# Nanobody design against a Klebsiella phage Gp27 family protein

Target, a Gp27 family phage protein from Klebsiella (possibly one domain): MARTSPIDRLPADIKNQLYKELINTNFTDYDHIYSWLIGKGFNISRSSIHRYSVKHKDEIIGLSYEDRIKKANLRLSALNIASQLYSGEAPNDIKNRAELILKWAFIQ

Starting nanobody, numbered sequentially along the chain: QVQLQESGGGLVQAGGSLRLSCAASGSDISNRRMTWYRQAPGKQREWVATMYDDGGANYASSVEGRFTLSRDNAKNTVYLQMNSLKPEDTAVYYCNLKEGSKDYWGQGTQVTVSS

Predicted complex (target, then binder):
């Protein structure tokens, strides 16, 4: 309780989307972030949002970078699998096979 | 120079539909983040919906299920289809493009929903 900001009490999916919104606006548009949160049903002050984002900026950016790297690694793994299964095909065809493997692996 | 122009607003009865357009010139918006806001008299500007660079969309709870974003890359235009309109949707609607540190807005289009 005493250690939590209003941001930490957000549902996990909303907090993840908030991180995306902060990155997409380059931490410069807190009027948008406030209005976006209101639109999602959460009334958190601009100052609380700003304070949290400054304190946690490296974490927010790092998690976004980690997510991008994880996605890249999954794509490379699928490409490796596709290149082994379809080794006689043209490179663009092998990439298409990899995309199908990824789509199958992600259930949404 | 980037310019955004909204159109498609008007007067409509509650329950009706309108399609707003945001046409861009001076920048290709096909893979860009585009946002719709609205502002009623005496109120703060309100986030409505965002179309992301990958074509995904996110909506404010008050419009989700009624409003739908789409994009026509050949016309360099983003659309906001507004169905089941309510008097509470009455506002000037603005589209916004954020490009790097730069922020581009249209002039707005008036939507008025009568009961």
């Amino acid at each position: 309780m005493a250690r939590t900001s209003p941001i930490d009490r957000l549902p996990a999916d909303i907090k993840n989307q908030l991180y995306k919104e902060l990155i997409n606006t380059n931490f410069t548009d807190y009027d948008h972030i406030y209005s976006w949160l209101i639109g999602k049903g959460f009334n958190i002050s601009r100052s609380s949002i700003h304070r949290y984002s400054v304190k946690h900026k490296d974490e927010i950016i790092g998690l976004s970078y980690e997510d991008r790297i994880k996605k890249a690694n999954l794509r490379l793994s699928a490409l490796n699998i596709a290149s082994q299964l379809y080794s006689g095909e043209a490179p663009n065809d092998i990439k298409n096979r990899a995309e199908l493997i990824l789509k199958w692996a992600f259930i949404q | 120079q980037v310019q955004l122009q909204e159109s498609g607003g008007g007067l409509v009865q509650a329950g009706g539909s309108l399609r707003l357009s945001c046409a861009a010139s001076g920048s290709d918006i096909s893979n860009r983040r585009m946002t719709w806001y609205r502002q009623a008299p005496g109120k703060q500007r309100e986030w409505v919906a965002t179309m992301y660079d990958d074509g995904g969309a996110n909506y404010a709870s008050s419009v989700e299920g009624r409003f739908t974003l789409s994009r026509d890359n050949a016309k360099n235009t983003v659309y906001l289809q507004m169905n089941s309109l309510k008097p509470e949707d009455t506002a000037v609607y603005y589209c916004n493009l954020k490009e790097g540190s730069k922020d581009y807005w249209g002039q707005g289009t008036q939507v008025t929903v009568s009961s």

Every structure and outcome below reflects a prediction model's view of the interface, and none was measured in a laboratory.

## CDR1 and its neighbours

The first step applied R33W/N58D to the starting design, the initial reference. Binder Arg33 in CDR1 had formed a salt bridge with target Glu21, rested against Asn24 and hydrogen-bonded to His32. Binder Asn58 in CDR2 had hydrogen-bonded to target Gln17 and Lys40. Predicted binding weakened greatly relative to the reference. The variant could not be placed reliably, possibly because tryptophan lacks the charge to pair with target Glu21.

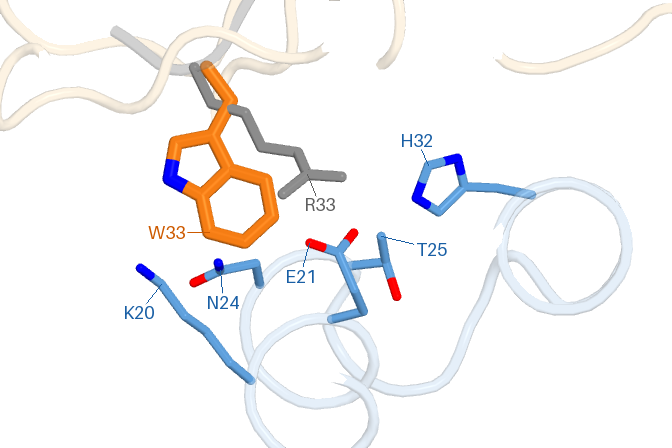
R33W overlaid on the reference pose near target Glu21, Asn24 and His32, with the old side chain gray, the new one orange and target residues blue. These views use one predicted model apiece and draw its polar contacts as dashes; the text follows the consensus of the predictions, so the two can differ.

R33W/Y52R combined the same tryptophan with a replacement of CDR2 Tyr52, which had lain against target Lys20 and hydrogen-bonded to Glu21. This was likely a major setback. No dependable pose emerged, so an arginine at 52 apparently could not stand in for the one at 33.

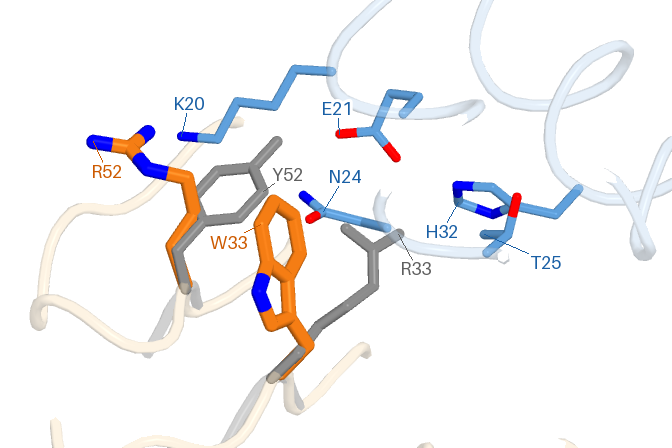
R33W/Y52R overlaid on the reference pose near target Lys20 and Glu21.

R33W/T35H also altered CDR1 Thr35, which had made no consistent contact with the target. Predicted binding was worse than that of the reference. Placement was again uncertain, and the recurring R33W was the natural suspect.

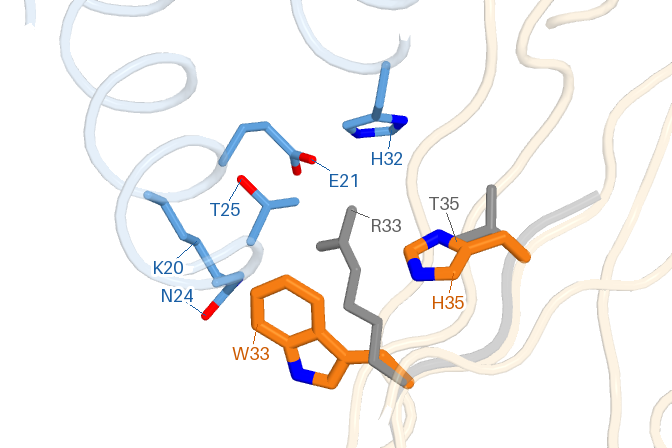
R33W/T35H overlaid on the reference pose near target Glu21 and His32.

R33N/Y52T put smaller polar residues at both binder positions that had engaged target Glu21. Predicted binding dropped sharply. The model found no convincing arrangement, perhaps because neither short side chain could reach the glutamate.

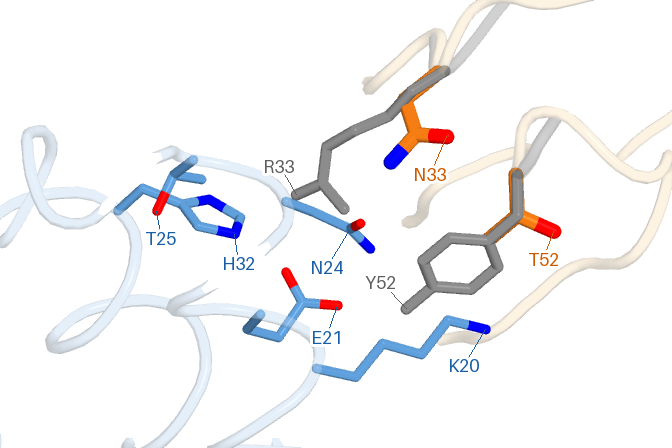
R33N/Y52T overlaid on the reference pose near target Lys20, Glu21 and Asn24.

T35H/N58D/D103N changed the binder's unengaged Thr35, the Asn58 bonded to target Gln17 and Lys40, and CDR3 Asp103, which had sat near the like-charged target Asp29. The prediction was favorable, and this variant became the reference. Binder His35 lay against target His32, Asp58 formed a salt bridge with Lys40 and a hydrogen bond with Trp36, and Asn103 hydrogen-bonded to Asp29. Binder Tyr52 now engaged target Gln17 and Lys98 leaned on His32, while Arg33 and Trp47 lost contact with His32 and Tyr59 lost its backbone bond to Lys40. Better charge matching plausibly explained the gain, although no replacement could be credited alone.

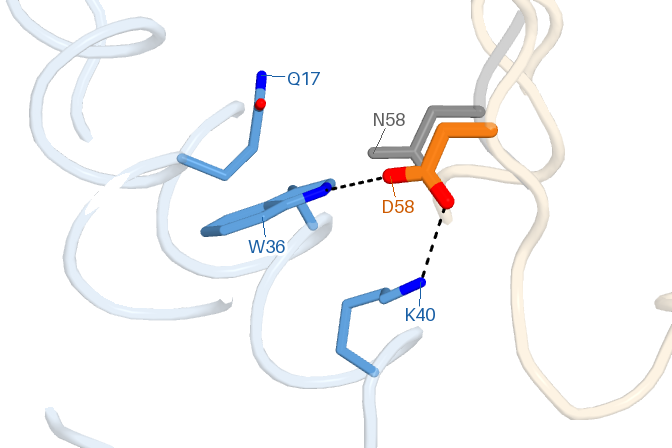
N58D with target Gln17, Trp36 and Lys40.

R33H/Y52F/D58S altered binder Arg33, paired with target Glu21; Tyr52, bonded to Gln17; and Asp58, which held Trp36 and Lys40. The variant was likely a poorer binder than the reference. Binder His33 and Phe52 still touched target Asn24 and Gln17, respectively, and Ser58 hydrogen-bonded to Lys40, but the salt bridges from 33 and 58 were gone. New ones, from binder Asp28 and Asp53 to target Lys95 and Lys71, apparently did not compensate, and binder Arg71 came near the like-charged target Arg75.

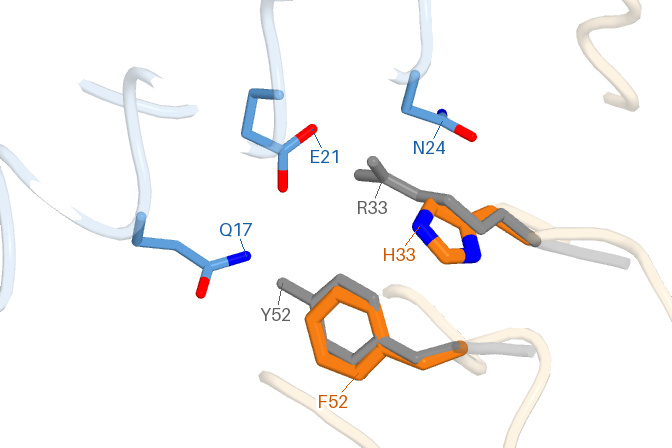
R33H/Y52F near target Gln17, Glu21 and Asn24, with the old binder overlaid on the new pose.

## CDR3 and the target loop

D58S/G100N/S101Y replaced the binder's partner for target Trp36 and Lys40, along with two CDR3 residues. Gly100 had only grazed the target around Asn24 to Thr28, and Ser101 had rested on Thr28. Predicted binding weakened relative to the reference. Binder Ser58 kept only a hydrogen bond to target Lys40, Asn100 found no stable partner, and Tyr101 lay against Asn26. Losing the charge pair at 58 probably contributed.

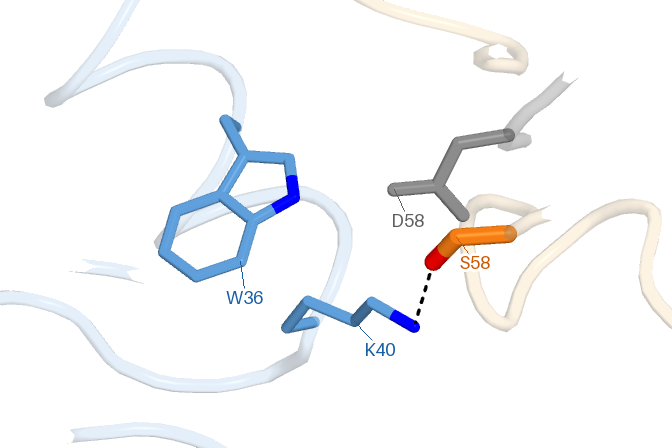
D58S with target Trp36 and Lys40.

R33S/Y59W/N103D changed binder Arg33, paired with target Glu21; CDR2 Tyr59, which brushed Lys40; and Asn103, bonded to Asp29. This was likely a severe setback. No reliable complex was obtained. Removing one attractive charge pair while restoring an acid near target Asp29 offered a plausible explanation.

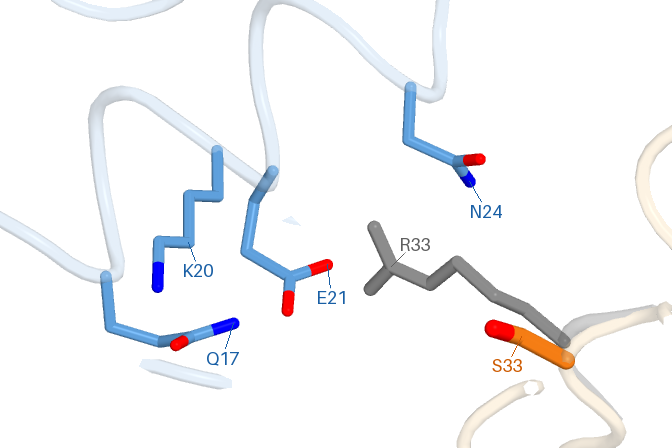
R33S overlaid on the reference pose near target Lys20, Glu21 and Asn24.

S101Y/N103Y placed tyrosines at the binder positions that had touched target Thr28 and Asp29. Predicted binding was worse than that of the reference. Binder Tyr103 lay against target Asp29 and hydrogen-bonded to it, but Tyr101 made no lasting contact. Binder Lys98 traded its salt bridge with target Asp29 and its contact with His32 for a hydrogen bond to Thr28. The bulky rings may have displaced this lysine, a cost apparently not offset when binder Trp47 and Tyr59 regained their earlier contacts.

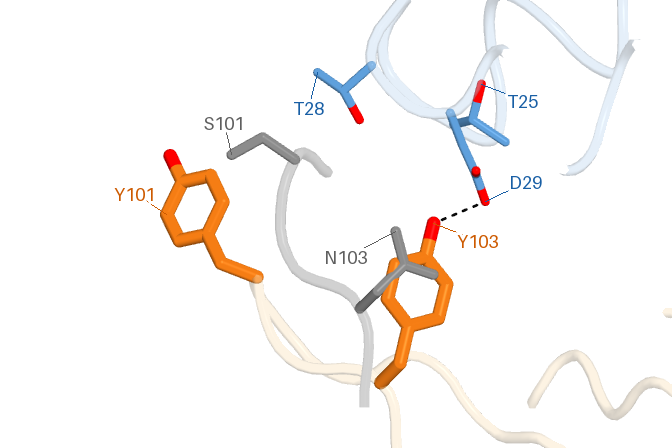
S101Y/N103Y with target Thr25, Thr28 and Asp29.

## Positions 33 and 58

R33N/D58K removed the binder charges paired with target Glu21 and Lys40, reversing the one at 58. Predicted binding dropped. The nanobody adopted another pose, with its Asn33 bonded to the backbone of target Lys55 and its Lys58 against Glu59, near the like-charged Lys15. In the earlier pose, the new lysine would presumably have repelled target Lys40.

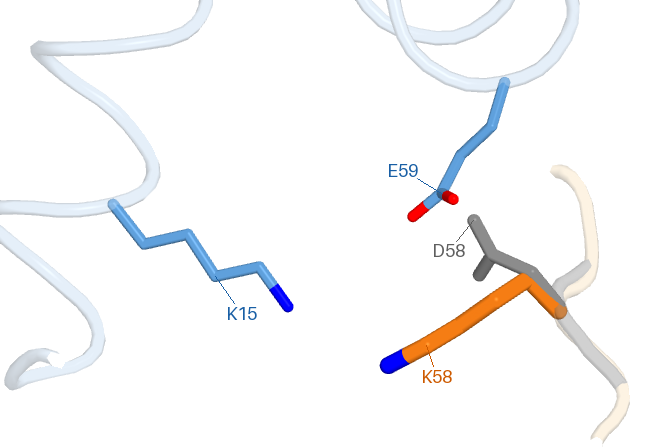
D58K near target Lys15 and Glu59, with the old binder overlaid on the new pose.

R33G/D58V/G100N neutralized the same two salt-bridging positions and enlarged the lightly engaged binder Gly100. The prediction was unfavorable. The pose again changed: binder Val58 settled against target Ser47, His50 and Arg51, while Gly33 and Asn100 had no consistent partners. This suggested that the charge pairs helped to fix the binder's position.

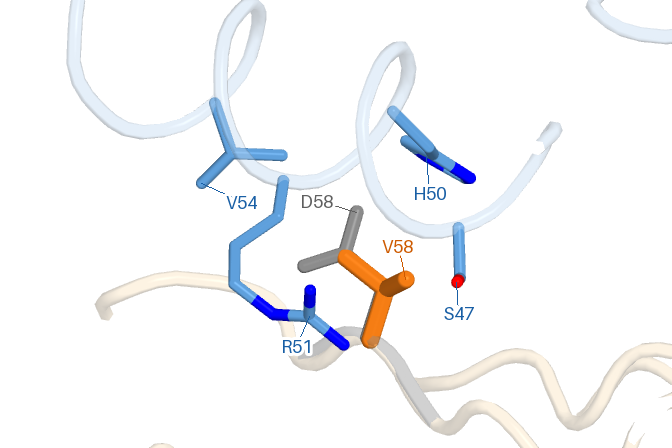
D58V near target Ser47, His50 and Arg51, with the old binder overlaid on the new pose.

R33I/D58T/G100K put branched, uncharged residues opposite target Glu21 and Lys40, and a lysine where binder Gly100 had skimmed the surface. The variant was likely a far poorer binder than the reference. Its position was unresolved, consistent with the loss of both salt bridges.

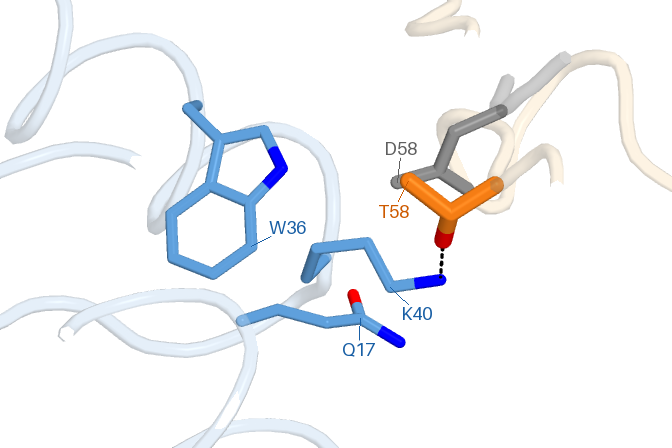
D58T with target Gln17, Trp36 and Lys40.

Y52R/Y59K replaced two CDR2 tyrosines. Binder Tyr52 had rested on target Gln17 and hydrogen-bonded to it, whereas Tyr59 had only brushed Lys40. Predicted binding improved, and the variant became the reference. Binder Arg52 made no persistent contact, and Lys59 remained marginal. Binder Trp47 regained target His32, while Asp58 came near the like-charged Glu21. These contacts did not clearly explain the gain. Y52R had earlier fared badly alongside R33W, so its effect could not be judged apart from its companions.

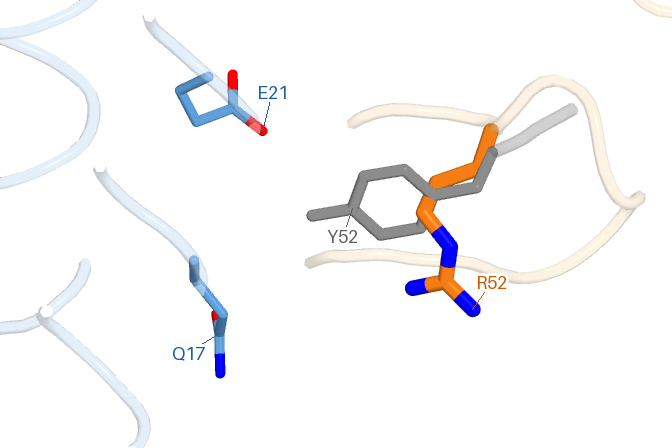
Y52R with target Gln17 and Glu21.

## Contacts around target His32 and Lys40

H35N/D58P changed binder His35, now only lightly touching target His32, and Asp58, still bonded to Trp36 and Lys40. This was likely a large setback. No trustworthy pose was found. Proline offers no charge for target Lys40 and may also have distorted the CDR2 backbone.

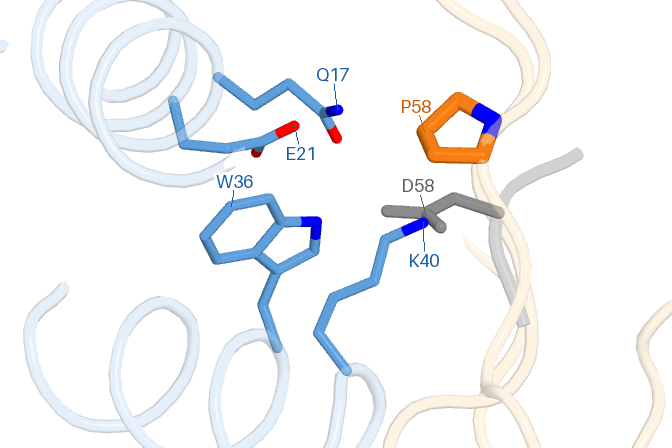
D58P with target Trp36 and Lys40.

R33K/H35F/D58T altered the binder residues facing target Glu21, His32 and Lys40, respectively. Predicted binding was much worse than that of the reference. The binder could not be located with confidence. Lysine preserved the positive charge at 33, but this did not suffice alongside a phenylalanine at 35 and an uncharged 58.

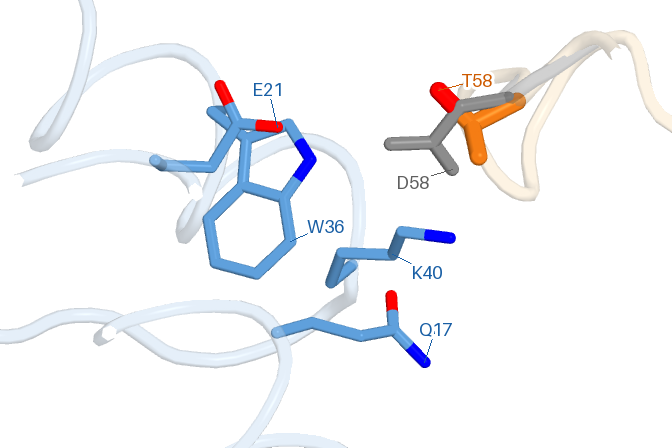
D58T overlaid on the reference pose near target Trp36 and Lys40.

R33Y/H35F/D58N changed the same three contact positions, returning 58 to its original asparagine. Predicted binding fell steeply. The pose was again uncertain. Because the starting design had docked with Asn58, the aromatic replacements at 33 and 35 were the likelier cause.

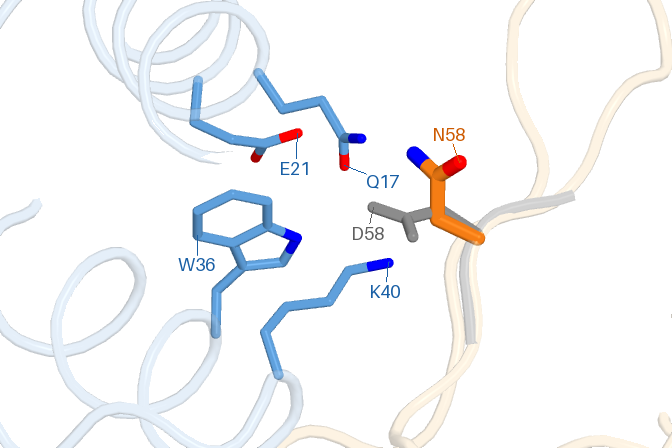
D58N overlaid on the reference pose near target Gln17, Trp36 and Lys40.

D58E/K98Q/G100T lengthened the acid facing target Trp36 and Lys40. It also replaced binder Lys98, which had paired with target Asp29 and leaned on His32, and Gly100, which had grazed Thr25 and Thr28. The prediction was unfavorable. Binder Glu58 retained the aspartate's contacts and Thr100 lay against target Asn26, but Gln98 made only glancing contact. Binder His35 closed on target His32 as Trp47 left it. The missing salt bridge to target Asp29 was the most plausible cause.

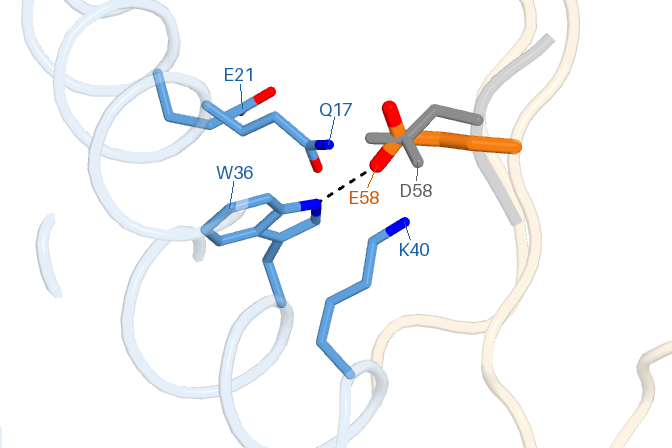
D58E with target Glu21, Trp36 and Lys40.

## The preferred interface

The best design carried T35H/Y52R/N58D/Y59K/D103N. It was predicted to bind far better than the starting nanobody, with moderate confidence in the modelled interface.

Final sequence: QVQLQESGGGLVQAGGSLRLSCAASGSDISNRRMHWYRQAPGKQREWVATMRDDGGADKASSVEGRFTLSRDNAKNTVYLQMNSLKPEDTAVYYCNLKEGSKNYWGQGTQVTVSS

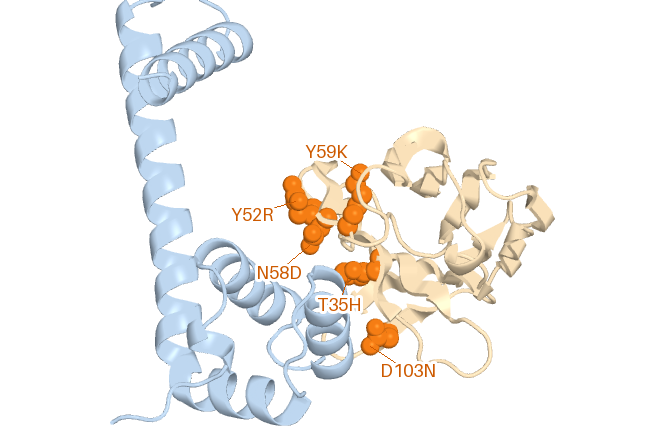
The final complex, with the target pale blue, the binder pale orange and side chains that differ from the start as orange spheres.

The predictions favored complementary charges: binder Arg33 opposite target Glu21, an acid at 58 opposite Lys40 and Trp36, and Lys98 opposite Asp29, with a neutral, hydrogen-bonding Asn103 beside it. Every variant lacking Arg33 fared worse than its reference, although each also carried other replacements.

The framework supplied much of the remaining interface and was never varied. Binder Trp47 covered the target helix from His32 to Lys40, Tyr37 hydrogen-bonded to His32, and Ala60 and Ser61 met Gly39. Binder positions 52 and 59 accepted basic residues without forming firm contacts.

The predictions argued against giving up the charges at binder positions 33, 58 or 98, placing an acid at 103 near target Asp29, or crowding CDR3 with tyrosines at 101 and 103. Since every step combined replacements, these preferences remained inferences about individual positions.